Designing a minibinder against an MPN domain-containing protein

An arginine stands near the end of a helix rich in leucine and alanine on the target, an MPN domain-containing protein. The starting design, an 80-residue helical minibinder, meets it with a salt bridge, a hydrogen bond and nonpolar packing. Nothing here is measured: every verdict comes from scoring the interface of a predicted structure.

Target sequence: MKRTQDLKAQYQLQMDEEGILLAAATILEQRLQRQGRIHSPDQAGDYLIARCAHLPHEVFGVVFLDTKHHILATEHLFFGTIDGCEVHPRVVAKRALDLNAAAVILFHNHPSGNPEPSNADQQITDRLTQALALLDIRVLDHLVIGGRQHTSLAARGWS

Starting binder: SAEAERRELAYVKRMTQYVLDLIEAAGEGNLLDRELYEEIKGLLELQLRKAKTAARKKTYRQAIARLEELWEEFERRMAQ

The predicted pose of the binder on its target:
């Protein structure tokens, strides 16, 4: 068990402001054995920035939510450049059913720091929305993470 | 830039609120003990000391004050 003083020194040397807040959230989530609720795209964006903005590679993932929008799991399902690989709806659907998810938020990061969505982002969002709708699972949004910024496709009028 | 700082401050506000929501949930579930409380408080105090703008300092002070209120409520419940 680390003393509070040792923990502070470690965070001061190894983490920026985002990492310290993430550490606090992670400690609490582990104690609760659950994660918090998502109430808005901005809140979801902050959650995801902390988890993936620093990654050196593109990651495509899914936040799985229950009917009250509690986070059931956040999973990175695809790694590497999106234009070189394909996101498979059957994989997302299987995980959603295994977790008994009612809704999902899609996300990926741009290591460049540019949060602007691509046409490919729009296309995969449409495909997943169609596939999951057959299972009564809503795709609430797709968030593109670039540095400390995010772009919500839903806020941009995706439908 | 001013726009970048506005975004950073908004992130700080939302993330500290998320932490406070989790603390409240832990207290309601009787999962908040002194060790956990002191650990989270210490992280917020570190952020307050490192904060470079008055607006960020204000946000962390408010979060620490709210955390202290939640802990006092929990202690009163435990004492009964």
């Amino acid at each position: 068990m680390k003393r509070t003083q040792d923990l502070k020194a470690q965070y001061q040397l190894q983490m920026d402001e985002e990492g310290i807040l993430l550490a606090a959230a992670t400690i609490l989530e582990q104690r609760l054995q659950r994660q918090g609720r998502i109430h808005s795209p901005d809140q979801a964006g902050d959650y995801l920035i902390a988890r993936c903005a620093h990654l050196p590679h593109e990651v495509f993932g899914v936040v799985f939510l229950d009917t009250k929008h509690h986070i059931l799991a956040t999973e990175h399902l695809f790694f590497g450049t999106i234009d070189g690989c394909e996101v498979h709806p059957r994989v997302v659907a299987k995980r959603a059913l295994d977790l008994n998810a009612a809704a999902v938020i899609l996300f990926h990061n741009h290591p460049s720091g540019n949060p602007e969505p691509s046409n490919a982002d729009q296309q995969i969002t449409d495909r997943l929305t169609q596939a999951l709708a057959l299972l009564d699972i809503r795709v609430l949004d797709h968030l593109v993470i670039g540095g400390r910024q995010h772009t919500s496709l839903a806020a941009r009028g995706w439908s | 830039s001013a726009e970048a700082e506005r975004r950073e401050l908004a992130y700080v506000k939302r993330m500290t609120q998320y932490v406070l929501d989790l603390i409240e949930a832990a207290g309601e579930g009787n999962l908040l003990d002194r060790e956990l409380y002191e650990e989270i408080k210490g992280l917020l105090e570190l952020q307050l000391r490192k904060a470079k703008t008055a607006a960020r300092k204000k946000t962390y002070r408010q979060a620490i004050a709210r955390l202290e209120e939640l802990w006092e409520e929990f202690e009163r419940r435990m004492a009964q």

Each candidate is made from the best design so far, called the template, and compared with it. Changes are always in the binder.

The first candidate, A26G/Y60K, scores below the template. In the template, A26 in helix 1 grazes target L32, and Y60 in helix 3 hydrogen-bonds to target E17. The candidate has no reliable pose. Losing the tyrosine's bond could matter, as could a helix-loosening glycine, but the two cannot be separated.

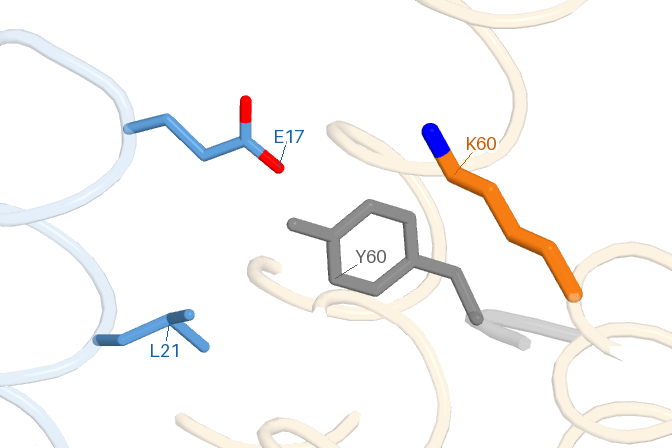
Y60K laid onto the template's pose near target E17 and L21, with the old side chain gray, the new one orange and target residues blue. These views use one predicted model apiece and draw its polar contacts as dashes; some don't hold up in repeat predictions, and the text doesn't count them.

I23K also scores below the template. I23 in helix 1 rests against target L28, and with lysine there the binder cannot be placed with confidence. A charge is probably unwelcome against that nonpolar side chain.

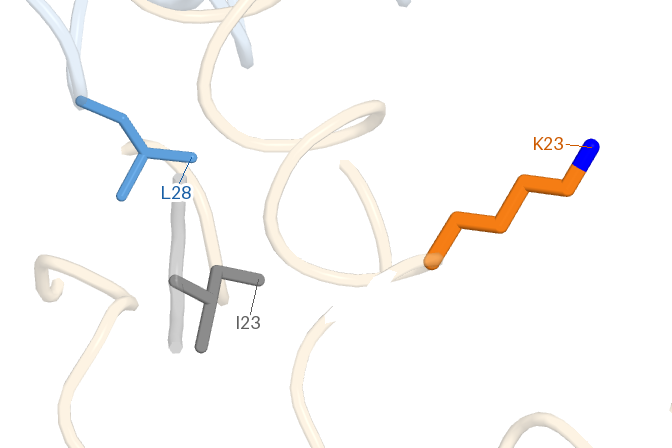
I23K laid onto the template's pose beside target L28.

I23F scores above the template and replaces it. Phenylalanine keeps the contact with target L28, while binder K50 gains a hydrogen bond to the backbone of target M15. Taken with the lysine result, this suggests that position 23 needs a hydrophobic side chain, and that a broad ring covers the leucine better.

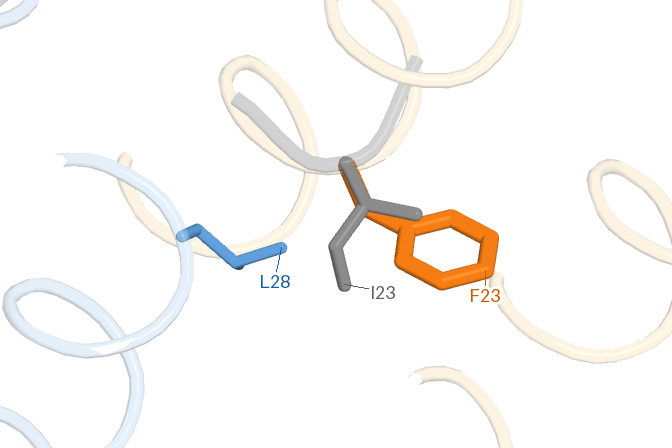
I23F beside target L28.

With L22F, the design scores far below the template. Binder L22 in helix 1 nestles among target A25, L28, E29 and L32, whereas the candidate's placement is uncertain. A site this enclosed may lack room for a rigid ring.

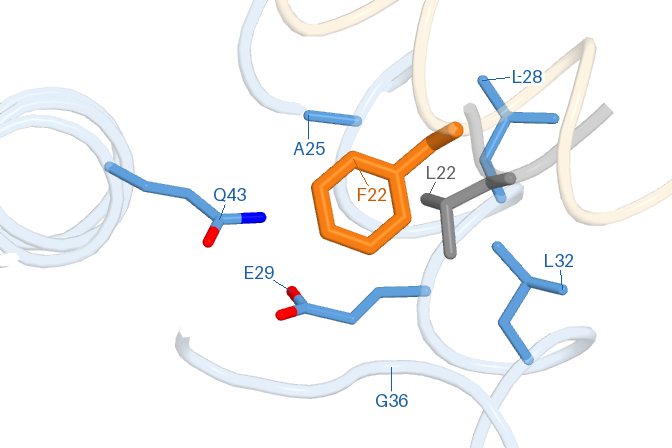
L22F among target A25, L28, E29 and L32.

E35K scores about level with the template and is not kept. E35 in helix 2 touches target M1, and lysine finds no lasting partner. That contact with the tip of the target chain seems to count for little.

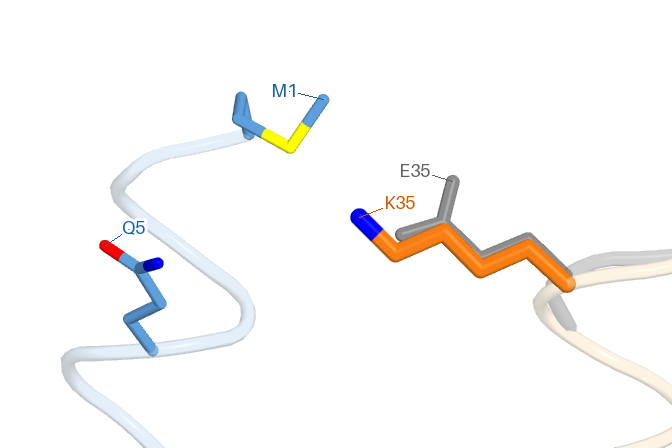
E35K near target M1 and Q5.

L43Y leaves the score much the same, so leucine stays. L43 in helix 2 lies against target I20, A23 and A24. Tyrosine keeps these and reaches target I27, but binder I40 loses its contact with I27 and binder Y60 stops packing against target E17. The gain and losses may cancel.

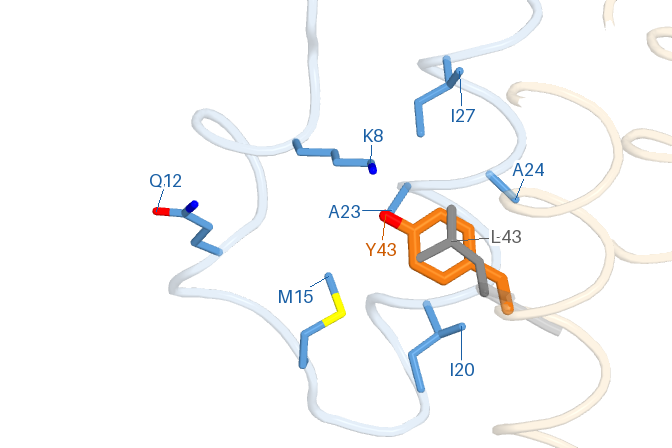
L43Y with target I20, A23, A24 and I27.

L32P scores below the template. This position, in the binder loop between helices 1 and 2, only brushes target R31 with either side chain, and binder Q47 even gains contact with target L21. The contacts do not explain the drop, though proline may restrict the loop's shape.

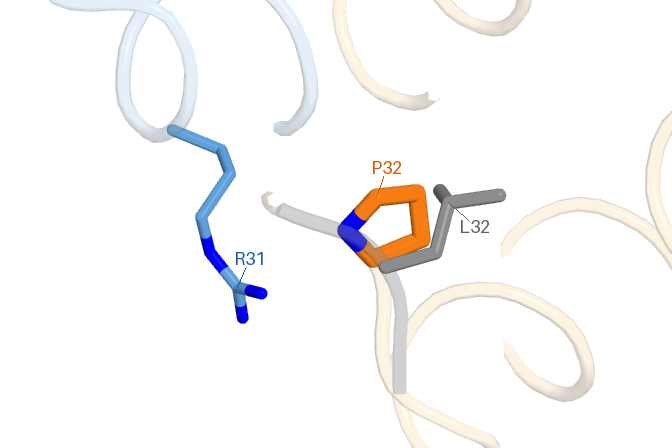
L32P beside target R31.

Next door, L31F scores below the template too. Like leucine, phenylalanine packs against target R31 and L32 and hydrogen-bonds to R31 through its backbone. However, binder Y18 loses its packing on target G36 and its hydrogen bond to that residue's backbone. Extra bulk in the loop may disturb how helix 1 sits.

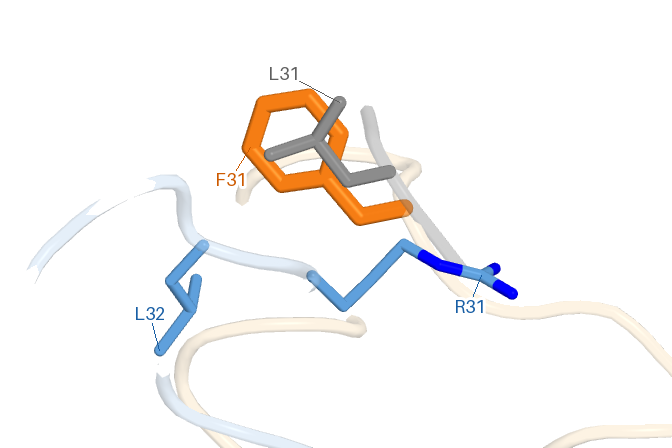
L31F with target R31 and L32.

L22D/A25V scores far below the template. Both positions lie in helix 1, where the original leucine fills its largely nonpolar site and the alanine touches target L32. No dependable pose emerges for the pair. Burying an aspartate near the acidic target E29 is a plausible cause, but neither change is tested alone.

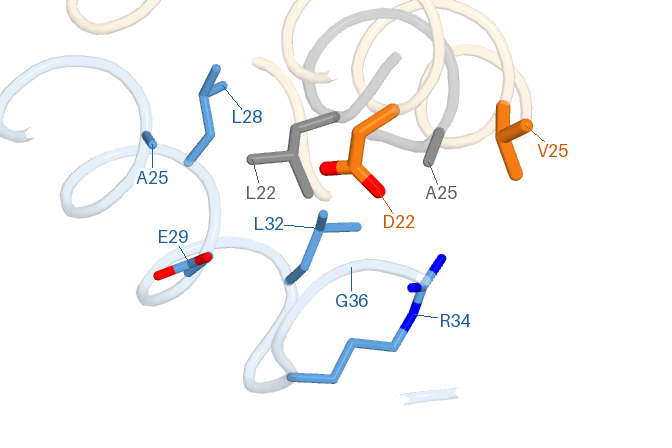
L22D/A25V laid onto the template's pose near target A25, L28, E29 and L32.

A25F scores far above the template and is carried forward with I23F. Where alanine reached only target L32, phenylalanine spans L32 and Y47, and the pose shifts. Binder R14 trades its salt bridge with target D46 for packing on target H54 and a hydrogen bond to its backbone. Binder Y18 gains contact with target A50 but loses its bond to G36, and binder Y11 leaves target D46. The ring probably anchors helix 1 across two target helices, though the gain may belong to the whole rearrangement.

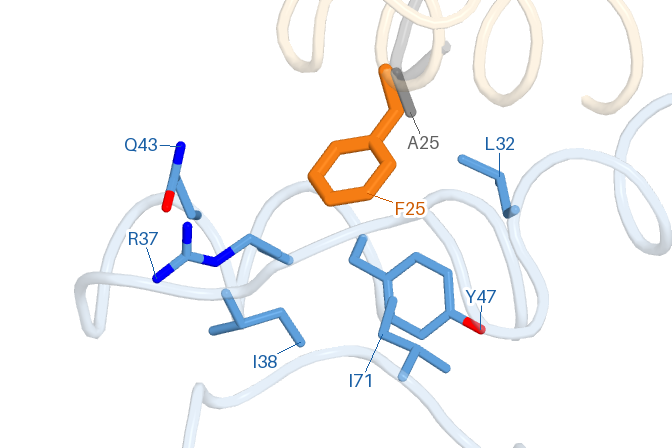
A25F with target L32, Q43 and Y47, the old binder laid onto the new pose.

Y18H scores above this template and becomes the next one. In the shifted pose, the helix 1 tyrosine packs against target A25, A50, R51 and H54 and hydrogen-bonds to E29 and R51. Histidine packs against H54 and hydrogen-bonds to both H54 and the backbone of A50. Binder M15, Q17 and L22 also gain contacts with target L22, R148 and E29, respectively. The smaller polar ring touches fewer residues, but may let the helix settle more closely.

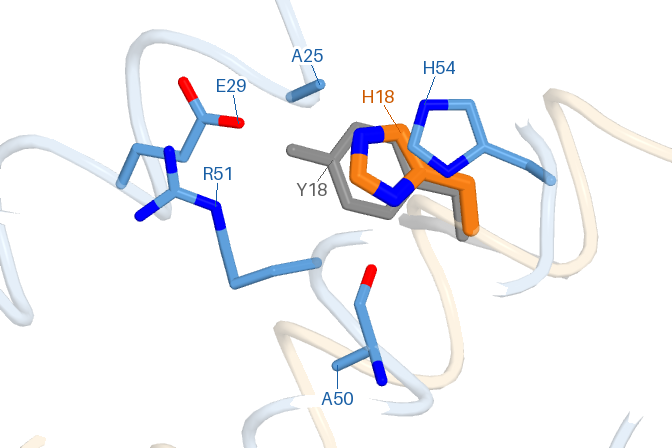
Y18H with target E29, A50, R51 and H54.

L36D scores about even with the template, which stands. L36 in helix 2 packs against target L28 and R31. Aspartate gives up L28 and forms a salt bridge with R31, while binder D33 loses its own bridge and binder L31 its bond and packing to that arginine. New contacts appear elsewhere, including a hydrogen bond from binder Y11 to target E18. The arginine seems to have swapped partners with no net benefit.

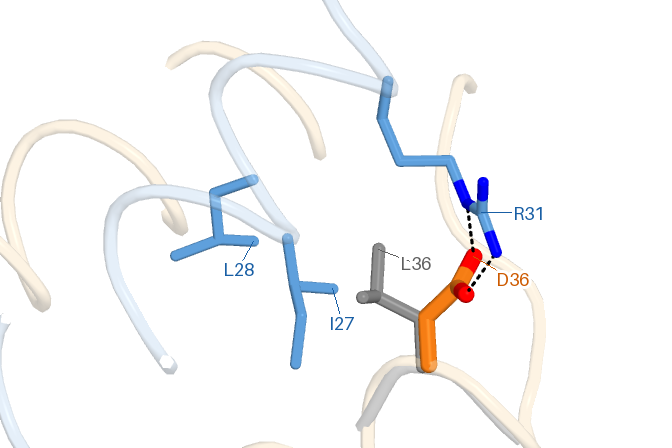
L36D with target I27, L28 and R31.

The F25L candidate scores far below the template. Phenylalanine at this point contacts target L32, D46 and Y47, and leucine keeps only L32 and Y47. Binder H18 and L22 pick up contacts, but binder M15 and Q17 lose theirs with target L22 and R148. Since alanine also does much worse than phenylalanine, the site appears to reward a large, flat ring beyond mere hydrophobicity.

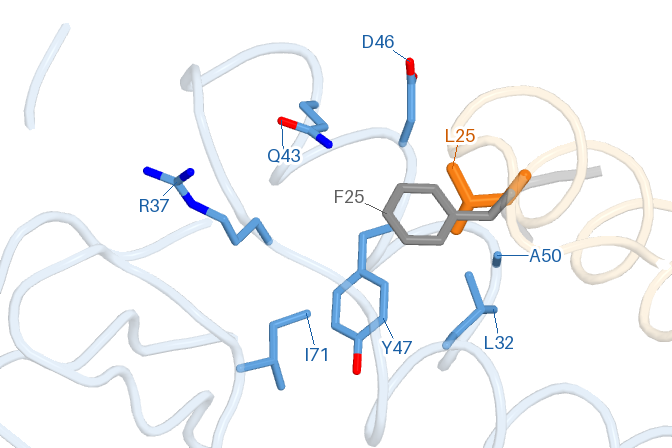
F25L with target L32, D46 and Y47.

D33E scores on a par with the template and is not adopted. Either acid at this loop position forms a salt bridge with target R31, although binder Q17 loses touch with target R148 in the candidate. The flexible arginine can presumably accommodate either length.

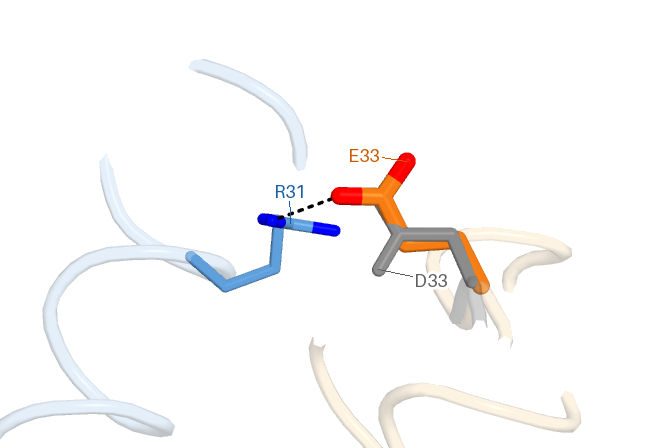
D33E beside target R31.

E28K/L46I scores above the template, and both changes are kept. E28 in helix 1 sat close to the like charge of target D46, and lysine turns that into a salt bridge. In helix 2, L46 packed against target L13 and I20, while isoleucine only skims I20. The charge reversal offers the readier explanation, but without separate candidates neither change can take the credit.

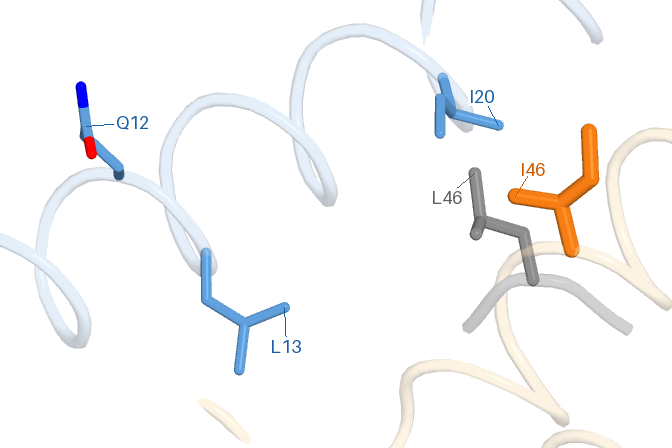
L46I near target Q12, L13 and I20.

G29Q scores above the template and is retained. Glycine, at the end of helix 1, had no consistent contact with the target. Glutamine hydrogen-bonds to the backbone of target R37, probably because its long side chain can carry an amide out to that loop.

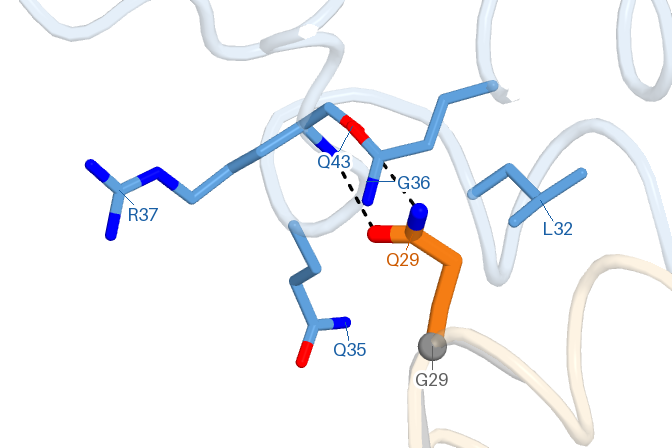
G29Q with target Q35, G36 and R37.

The best design overall carries Y18H/I23F/A25F/E28K/G29Q/L46I. It scores far above the start, and its interface is predicted with confidence.

Its sequence: SAEAERRELAYVKRMTQHVLDLFEFAGKQNLLDRELYEEIKGLLEIQLRKAKTAARKKTYRQAIARLEELWEEFERRMAQ

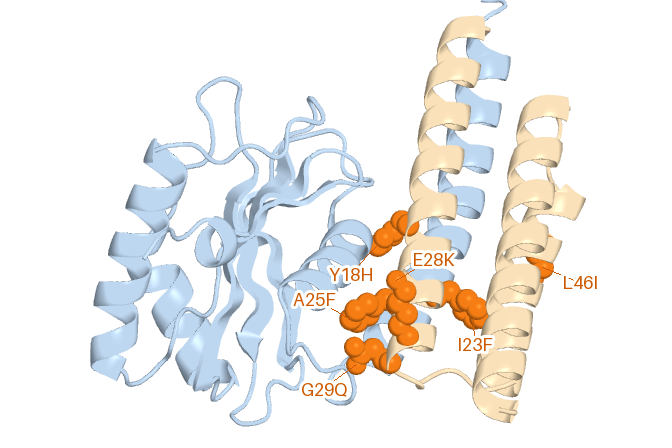
The whole final complex, with the target pale blue, the binder pale orange and side chains that differ from the start as orange spheres.

The predictions favor a binder with a hydrophobic core matched in shape to the target's A24, A25, L28, L32 and Y47. On the binder, that means phenylalanine at 25 to span two helices, phenylalanine at 23 and leucine at 22, flanked by the nonpolar V19, I40 and L43.

Around that core they favor well-placed polar groups: histidine at binder position 18 facing target A50 and H54, glutamine at 29 reaching the backbone of target R37, and possibly lysine at 28 opposite target D46. Leucine at 31 and an acid at 33 hold target R31, while binder Q47, R56 and Y60 surround target E17.

They disfavor lysine at binder position 23, phenylalanine at 22 or 31, a smaller side chain at 25 and proline at 32. Aspartate at 22 and loss of the tyrosine at 60 are also suspect, though each is seen only alongside another change.